Q: The target is a DUF4351 domain-containing protein from an unclassified Okeania, possibly just one domain of it: MSPEELEIVENRGIAMQDERGRIAYAEEQGEARGEAKGRLNQAIALVKLLIIQRFGEVSEDISSQIEGLPLADVEDLVKAFLSFNSLQDLESWLQERLI

The starting binder is an antibody Fv: VH: QVQLQQSGPGLVKPSGTLSLTCAVSGASISSLAIWSWVRQSPGRGLEWIGGILNVGRIFYSPSLKSRVTMSVDQPKNQFSLHLTSVTAADTAVYYCARFTNIESYWGQGTLVTVSS VL: DIQLTQSPSSLSVSVGDRVTITCRASQAIEYRLAWYQQKPGKAPKLLLYAADQLQSGVPSRFSGSGSGTDFTLTISSLQPEDFATYYCQHINGYVFFGGGTKVEIK

The predicted pose of the binder on its target:
Amino acid sequence: MSPEELEIVENRGIAMQDERGRIAYAEEQGEARGEAKGRLNQAIALVKLLIIQRFGEVSEDISSQIEGLPLADVEDLVKAFLSFNSLQDLESWLQERLI
Amino acid sequence: QVQLQQSGPGLVKPSGTLSLTCAVSGASISSLAIWSWVRQSPGRGLEWIGGILNVGRIFYSPSLKSRVTMSVDQPKNQFSLHLTSVTAADTAVYYCARFTNIESYWGQGTLVTVSS
Amino acid sequence: DIQLTQSPSSLSVSVGDRVTITCRASQAIEYRLAWYQQKPGKAPKLLLYAADQLQSGVPSRFSGSGSGTDFTLTISSLQPEDFATYYCQHINGYVFFGGGTKVEIK
């Protein structure tokens, strides 16, 4: 194998390793993002179930605003829910997120 | 689907009052949102004028507070802007908007020119 | 009283470029930041809310990050339709907009 042929083989090996590294990083980021979204969707589904069981159906507008909450706000909603006595308290809690 | 339709004159004399109305369809004005007026001078950024949270709680931009009044007409599902003592500096495109934590809906925009 | 400072005020870029726009709040605002896109003669369009939540129908090349005071909007590979002015926004009863970032074709 000539020096030129050896260099070509080595360069292809380096390029393949670089591509594998980029693919692995992208997969790791996609998996982490998927797990976080899955946790959020489950938290939203659970809090909506609790609200419906206790207070009945909510308007489409209120449901959409709950579904758009980030995880930290959903967790805070679950804590606040323990103190709610009506759907008005839910509406006030959501209103507070605009203040 | 929520739609915001603006109306009002596009020409106002200096020292006069700029008056605009936003008619809302597809949602109640009493629904949870900040019902706002925003303006934008030609080639400049967005300037929030004020907003109504709930039918009774109103926030005004500190820089405009002395000249601005906003109100709600619940039966007509509308909200309005009045800006007094206008000058050429108030020439802008005026938008009404609905802001929630997850959505925004905007009116079509009204160019208001302050000129003699 | 909260001020949102965007940078840069403008940038000149090519299709396919990675674009990064920053928004700095004068005090901590948690995750409560939105990003808007505005094209000439049109009302602003919401892209992201809560710092990193993509609005329905917004392409995945748009992403957001940050919390507290420092926030970033990223366009991973600029498309021709992405030439626009971008604004950050915060709401706490009052509504605050950043000064805007104009993204122009090189």
């Amino acid at each position: 194998m000539s020096p030129e042929e050896l260099e070509i083989v080595e360069n292809r090996g380096i390029a393949m390793q670089d591509e594998r590294g980029r693919i692995a990083y992208a997969e790791e980021q996609g998996e982490a993002r998927g797990e976080a979204k899955g946790r959020l969707n489950q938290a939203i589904a659970l809090v909506k179930l609790l609200i419906i069981q206790r207070f009945g159906e909510v308007s489409e507008d209120i449901s959409s605003q709950i579904e758009g909450l980030p995880l930290a706000d959903v967790e805070d909603l679950v804590k606040a829910f323990l103190s709610f006595n009506s759907l008005q308290d839910l509406e006030s809690w959501l209103q507070e997120r605009l203040i | 689907q929520v739609q915001l339709q603006q109306s009002g004159p596009g020409l106002v004399k200096p020292s006069g009052t700029l008056s605009l109305t936003c008619a809302v369809s597809g949602a109640s004005i009493s629904s949870l949102a900040i019902w706002s007026w925003v303006r934008q001078s030609p080639g400049r950024g967005l300037e929030w004028i004020g907003g109504i949270l709930n039918v009774g709680r109103i926030f005004y931009s500190p820089s405009l507070k002395s000249r601005v009044t906003m109100s709600v007409d619940q039966p007509k599902n509308q909200f309005s802007l009045h800006l007094t003592s206008v000058t050429a500096a108030d020439t802008a495109v005026y938008y009404c908007a609905r802001f929630t934590n997850i959505e925004s809906y905007w009116g079509q925009g009204t160019l208001v020119t302050v000129s003699s | 009283d909260i001020q949102l400072t965007q940078s840069p005020s403008s940038l000149s870029v090519s299709v396919g470029d990675r674009v990064t726009i920053t928004c700095r709040a004068s005090q901590a605002i948690e995750y409560r930041l939105a990003w808007y896109q505005q094209k000439p003669g049109k009302a602003p369009k919401l892209l992201l809310y809560a710092a990193d939540q993509l609005q329905s129908g917004v392409p995945s090349r748009f992403s957001g990050s940050g919390s507290g005071t420092d926030f970033t909007l990223t366009i991973s590979s600029l498309q021709p339709e992405d030439f626009a002015t971008y604004y950050c926004q915060h709401i706490n009863g009052y509504v605050f907009f950043g000064g805007g970032t104009k993204v122009e074709i090189k």

Where do they meet?

A: On a mostly helical surface spanning target Asp61 to Pro70 and Leu94 to Ile99. Binder residues carry H: or L: for the heavy or light chain, numbered sequentially along each, and target residues have no prefix. All structures and binding changes here are computed, not observed. Each design is built on and compared with the best so far, the incumbent.

Q: Does H:Asn54 to Thr make this a weaker binder?

A: Yes, it is predicted to be weaker. The asparagine in CDR-H2 only brushes Gln95, and the threonine design cannot be placed reliably on the target. So light a contact does not explain the loss.

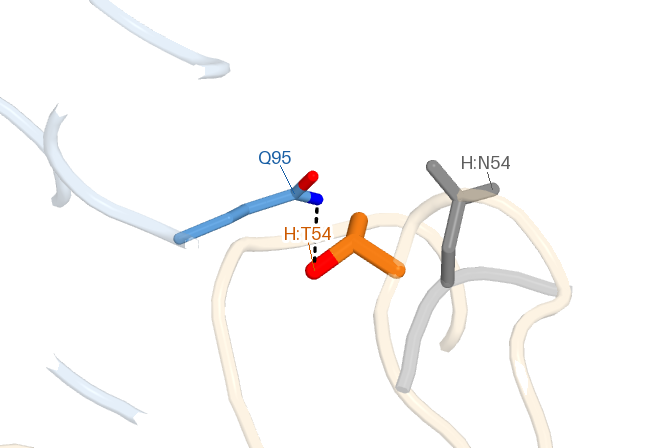
H:Asn54 to Thr near Gln95, with the old side chain gray, the new one orange and the target's residues blue. Throughout, dashed lines are the polar contacts of just the one model drawn; the text goes by what most predictions agree on, which may be fewer bonds.

Q: Will H:Arg98 to Tyr with L:Gly93 to Ser engage the target more strongly?

A: No, far less strongly in the prediction. The CDR-H3 arginine forms a salt bridge with Asp61, and the CDR-L3 glycine makes a backbone-to-backbone hydrogen bond with Leu98. The new design has no dependable pose. Losing the charge or crowding the backbone could each be responsible.

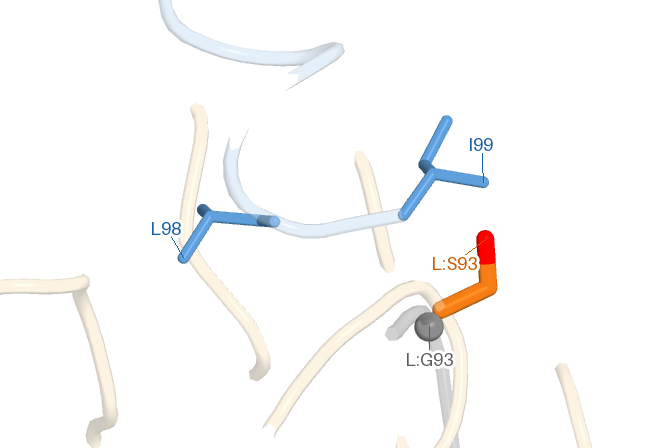
L:Gly93 to Ser near Leu98 and Ile99, laid onto the incumbent's pose.

Q: Up, down or flat: what does L:Tyr49 to Thr do to predicted binding?

A: Flat. This framework tyrosine rests against Gly68, while the shorter threonine makes no lasting contact. That contact appears dispensable.

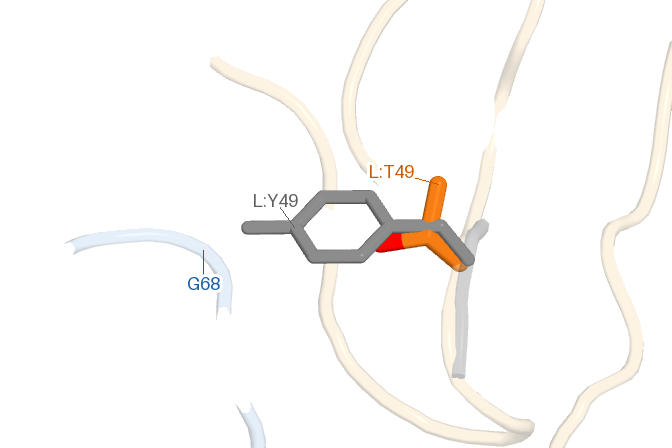
L:Tyr49 to Thr near Gly68.

Q: Are H:Leu32 to Ile and H:Val55 to Gly together beneficial, detrimental or neutral?

A: Beneficial by a large predicted margin, and this becomes the incumbent. In CDR-H1, the leucine lies against Gln65, Leu94, Gln95 and Leu98. Isoleucine keeps the backbone hydrogen bond to Gln65 but sits against Glu91 and Leu94. Neither residue at H:55 holds a target contact.

Elsewhere, H:Asn54 settles against Gln95, H:Asn101 bonds to the Leu94 backbone and L:Tyr31 reaches Ala72, while H:Ile102 leaves Ser64. Isoleucine's branching may seat the loop better, though this pair cannot assign credit.

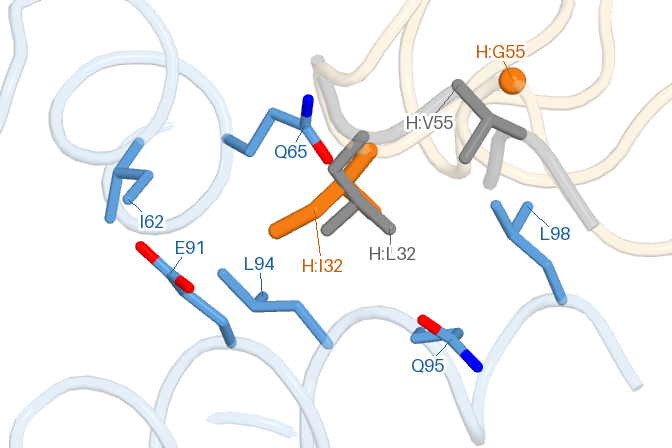
H:Leu32 to Ile and H:Val55 to Gly, with Gln65, Glu91, Leu94, Gln95 and Leu98.

Q: How does L:Arg32 to Lys rate?

A: Most likely neutral for predicted binding. The CDR-L1 arginine donates a hydrogen bond to the Arg97 backbone, but also brings positive charge near that residue. Lysine keeps the repulsion and drops the bond, which seems to contribute little.

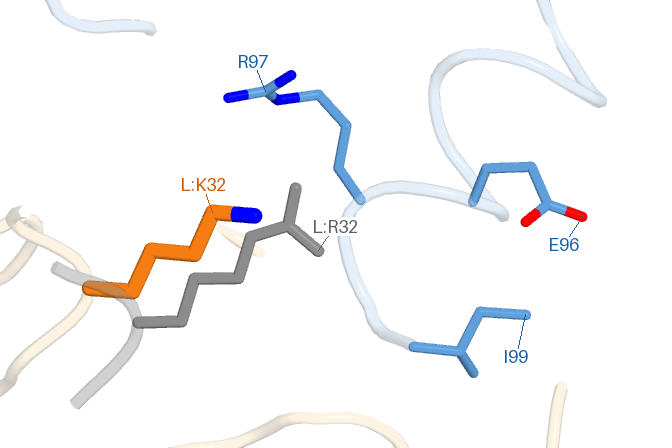
L:Arg32 to Lys near Glu96, Arg97 and Ile99.

Q: Do L:Tyr31 to His and L:Asn92 to Tyr weaken binding?

A: Yes, greatly, by prediction. Histidine keeps the hydrogen bond to Asp73 but loses the tyrosine's packing against Ala72 and Asp73. At L:92, a glancing contact with Leu98 and Ile99 becomes a closer one with Ile99, which H:Phe59 also reaches. The lost packing or the bulky new ring might be the cost.

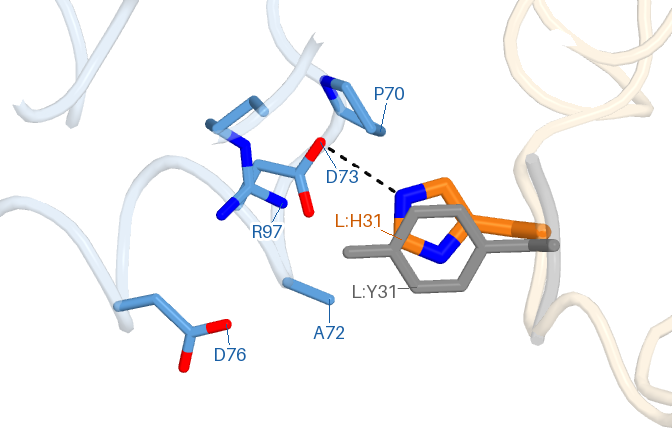
L:Tyr31 to His near Pro70, Ala72 and Asp73.

Q: Will H:Arg98 to Leu give a stronger hold?

A: No, a much weaker one is expected. Leucine cannot form the salt bridge with Asp61. The binder shifts, H:Asn54 loses Gln95 and H:Thr100 loses Gln65. This single mutation suggests that the charge pair anchors the wider interface.

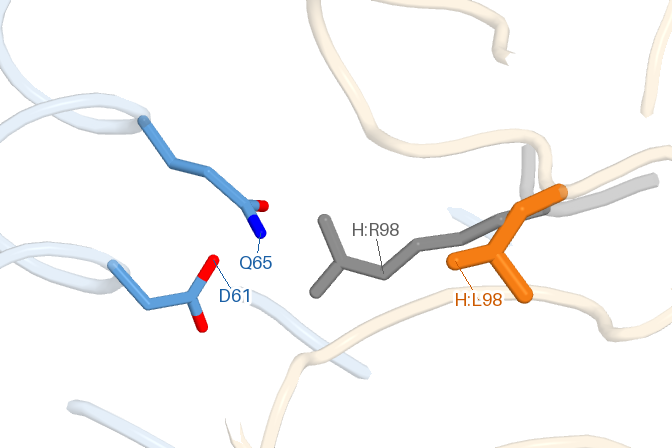
H:Arg98 to Leu near Asp61 and Gln65.

Q: Which way does H:Ile102 to Asn move predicted binding?

A: Up, making it the new incumbent. Isoleucine in CDR-H3 leans on Gln65 and Gly68. Asparagine stays against Gly68 and adds a hydrogen bond to the Ser64 backbone, so a polar group seems to suit this exposed stretch of helix.

H:Ile32 also gains packing with Gln65 and Gln95. H:Asn101 moves its backbone partner from Leu94 to Arg97 and leaves Leu98, and L:Tyr31 leaves Ala72.

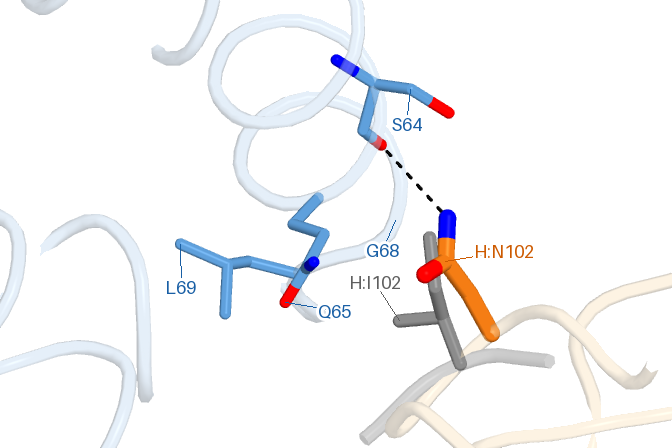
H:Ile102 to Asn near Ser64, Gln65 and Gly68.

Q: What label fits H:Leu53 to Val with H:Phe99 to Pro?

A: Detrimental, and heavily so in the prediction. The CDR-H2 leucine covers Gln95, Leu98 and Ile99, while the phenylalanine just grazes Leu98. No trustworthy pose emerges for the pair. Valine may be too short, or proline may distort CDR-H3.

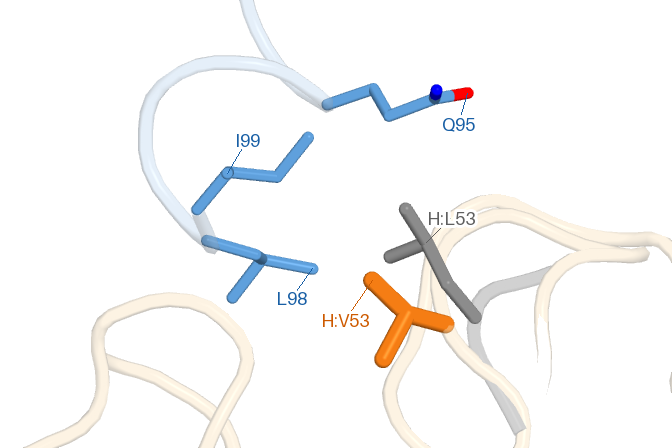
H:Leu53 to Val near Gln95, Leu98 and Ile99, laid onto the incumbent's pose.

Q: How would you rate H:Ile32 to Leu with H:Asn54 to Asp?

A: Most likely very harmful to predicted binding. Leucine trades Glu91 for Ile62, aspartate keeps the asparagine's contacts with Gln95, and H:Asn101 switches its bond from the Arg97 backbone to that of Gln65. These modest changes explain little. Undoing the isoleucine or adding negative charge near an acidic target could each matter.

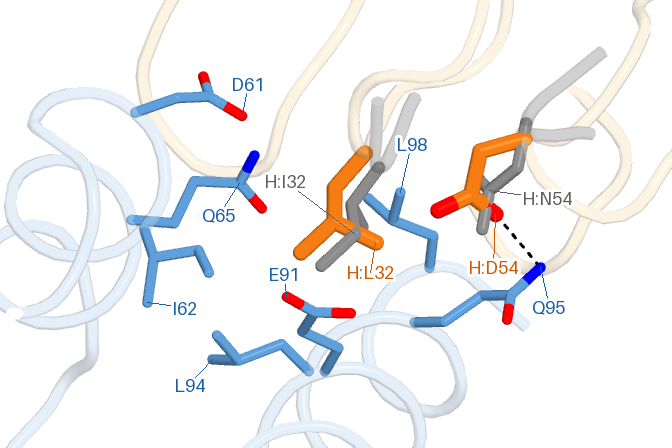
H:Ile32 to Leu and H:Asn54 to Asp, with Ile62, Gln65, Glu91, Leu94 and Gln95.

Q: Is the binder weaker with H:Gly55 to Val?

A: Not weaker, just equivalent in the prediction. Neither residue engages the target. Since restoring valine makes little difference, the earlier paired gain probably comes from H:Ile32.

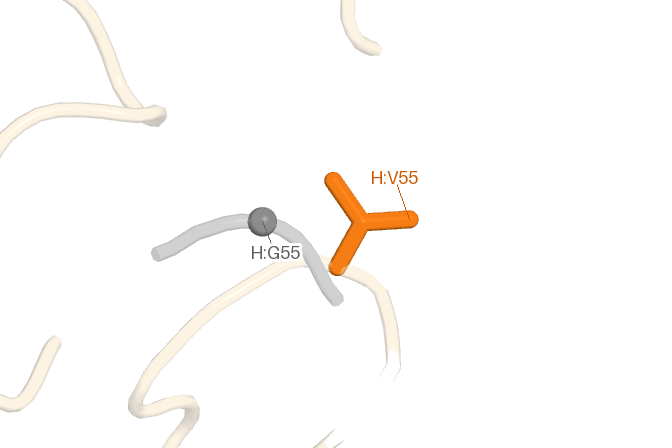
H:Gly55 to Val, with no target residue close enough to be drawn.

Q: Will H:Ser31 to Ala with L:Gly93 to Asp strengthen the interaction?

A: No, it is predicted to be far weaker. The CDR-H1 serine only skims Asp61, whereas the glycine bonds to the Leu98 backbone, and the new design's placement is uncertain. Both designs replacing L:Gly93 fare badly, hinting that a side chain fits poorly there, although each carries a second mutation.

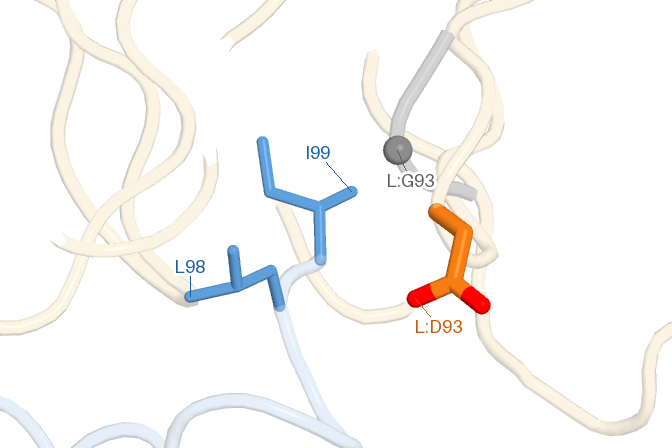
L:Gly93 to Asp near Leu98 and Ile99.

Q: Up, down or flat for H:Asn54 to Ser with L:Tyr31 to Val?

A: Up in the prediction, and this takes over as the incumbent. Asparagine touches and hydrogen-bonds to Gln95, while serine bonds to it through both backbone and side chain. L:Tyr31 has by now no stable contact, but valine meets Pro70, a natural partner for a small nonpolar group.

L:Arg32 gains a salt bridge with Asp73, while H:Leu53 and L:Ile91 ease off Leu98 and L:Ala50 leaves Pro70. Either mutation could supply the gain.

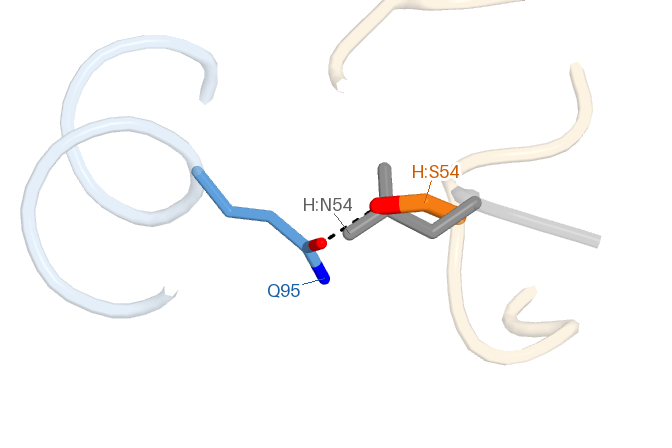
H:Asn54 to Ser near Gln95.

Q: Are H:Leu53 to Ser and L:Tyr49 to Arg beneficial, detrimental or neutral?

A: Strongly detrimental, as modelled. Serine keeps the leucine's contact with Gln95 but loses Ile99. Arginine exchanges the tyrosine's contact with Gly68 for a hydrogen bond to the Glu67 backbone.

H:Ala33 gains a bond to Gln95, H:Asn101 moves from Arg97 to Gln65, and H:Glu103 loses both its bond to Ser64 and its unfavorable closeness to Asp61. Uncovering hydrophobic Ile99 is a plausible cause, but the arginine may contribute.

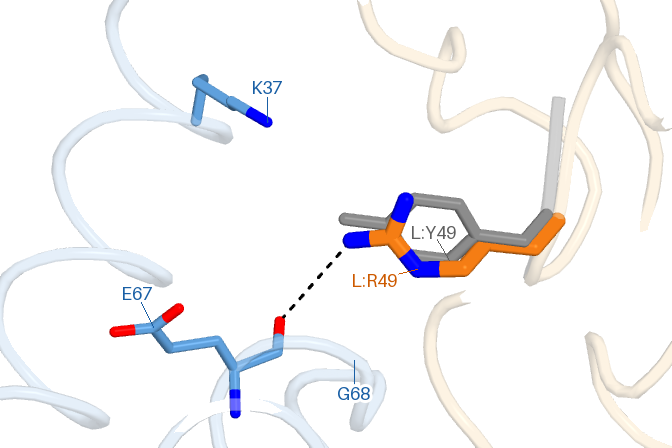
L:Tyr49 to Arg near Lys37, Glu67 and Gly68.

Q: How does L:Asn92 to Met rate?

A: Neutral, most likely, in predicted binding. Both residues only brush Leu98 and Ile99, although L:Ile91 regains its packing with Leu98. A flexible side chain appears tolerated here.

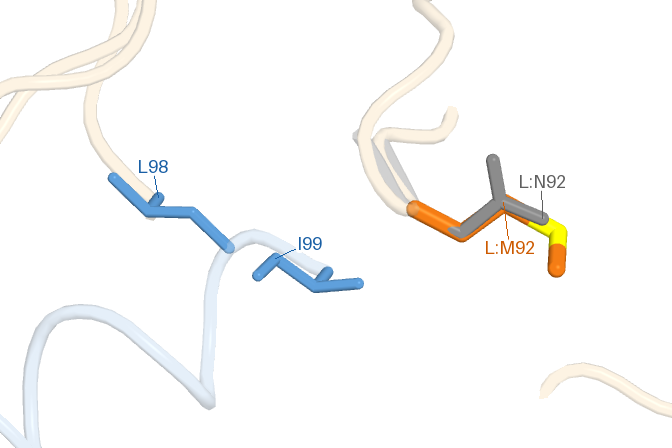
L:Asn92 to Met near Leu98 and Ile99.

Q: Does H:Asn102 to Thr make a weaker binder?

A: Yes, a far weaker one is predicted. Threonine still touches Gly68 but misses the Ser64 backbone. The bonds from H:Asn101 to Arg97 and H:Glu103 to Ser64 also disappear. Polarity alone seems insufficient, and the asparagine's reach probably matters.

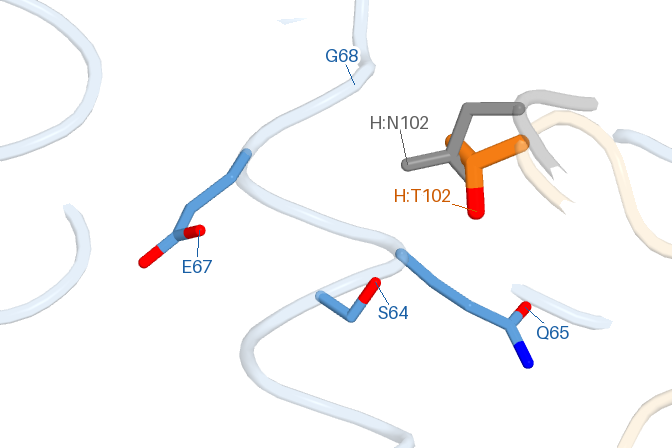
H:Asn102 to Thr near Ser64, Gln65 and Gly68.

Q: Will H:Arg98 to His with H:Glu103 to Thr bind more strongly?

A: No, much less strongly by prediction. Histidine reduces the salt bridge with Asp61 to a hydrogen bond. Threonine removes the glutamate's repulsion with Asp61, but also its bond to Ser64.

H:Ser31 gains Asp61 and H:Ile32 trades Gln95 for Ile62, while H:Asn101 and H:Asn102 lose their bonds to the target backbone. The result fits a need for arginine at H:98, without isolating it.

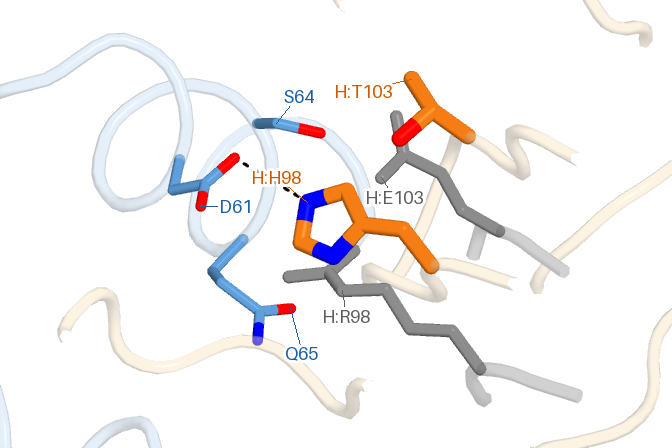
H:Arg98 to His and H:Glu103 to Thr near Asp61, Ser64 and Gln65.

Q: Where does predicted binding go with L:Ile91 to Leu?

A: It stays flat. Both isomers in CDR-L3 make only slight contact with Leu98, so their shape seems to matter little.

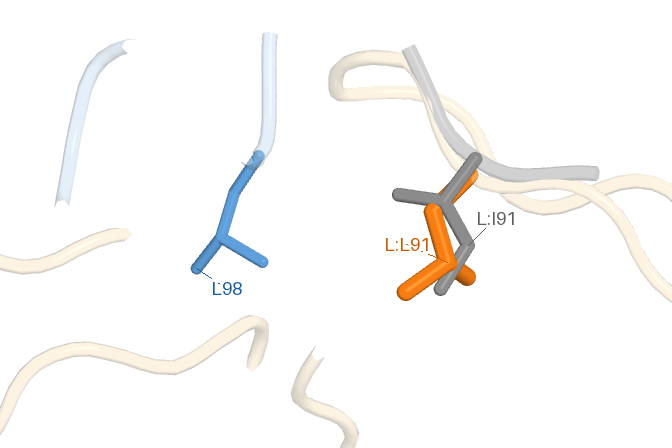
L:Ile91 to Leu near Leu98.

Q: Which design is best overall?

A: The one carrying H:Leu32 to Ile, H:Asn54 to Ser, H:Val55 to Gly, H:Ile102 to Asn and L:Tyr31 to Val. It is predicted to bind far better than the start, with a confidently modelled interface: VH: QVQLQQSGPGLVKPSGTLSLTCAVSGASISSIAIWSWVRQSPGRGLEWIGGILSGGRIFYSPSLKSRVTMSVDQPKNQFSLHLTSVTAADTAVYYCARFTNNESYWGQGTLVTVSS VL: DIQLTQSPSSLSVSVGDRVTITCRASQAIEVRLAWYQQKPGKAPKLLLYAADQLQSGVPSRFSGSGSGTDFTLTISSLQPEDFATYYCQHINGYVFFGGGTKVEIK

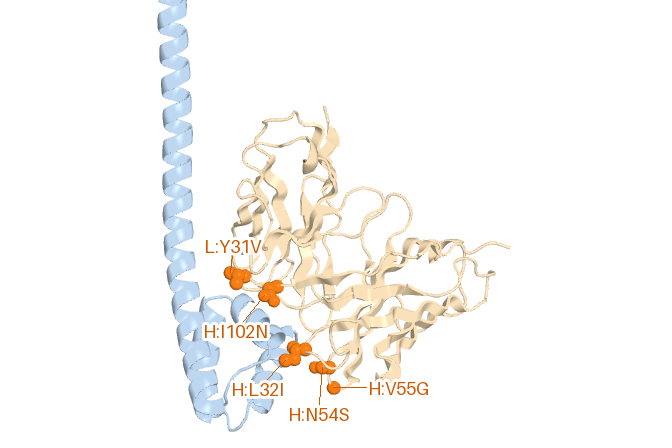
The final complex, with the target pale blue, the binder pale orange and side chains that differ from the start as orange spheres.

Q: What does this target want from a binder?

A: The predictions most clearly favor arginine at H:98 to pair with Asp61, and asparagine at H:102 to reach the Ser64 backbone. They also point to isoleucine at H:32 against Gln65, Glu91, Leu94 and Gln95.

On evidence from paired mutations, they favor leucine at H:53 over Ile99, serine at H:54 bonding to Gln95, valine at L:31 against Pro70, and glycine at L:93 beside the Leu98 backbone. The conservative swaps at L:32 and L:91, threonine at L:49, methionine at L:92 and valine at H:55 make little predicted difference.

They argue against removing the charge at H:98 or putting threonine at H:54 or H:102, and, less certainly, against shortening H:Leu53 or adding a side chain at L:93.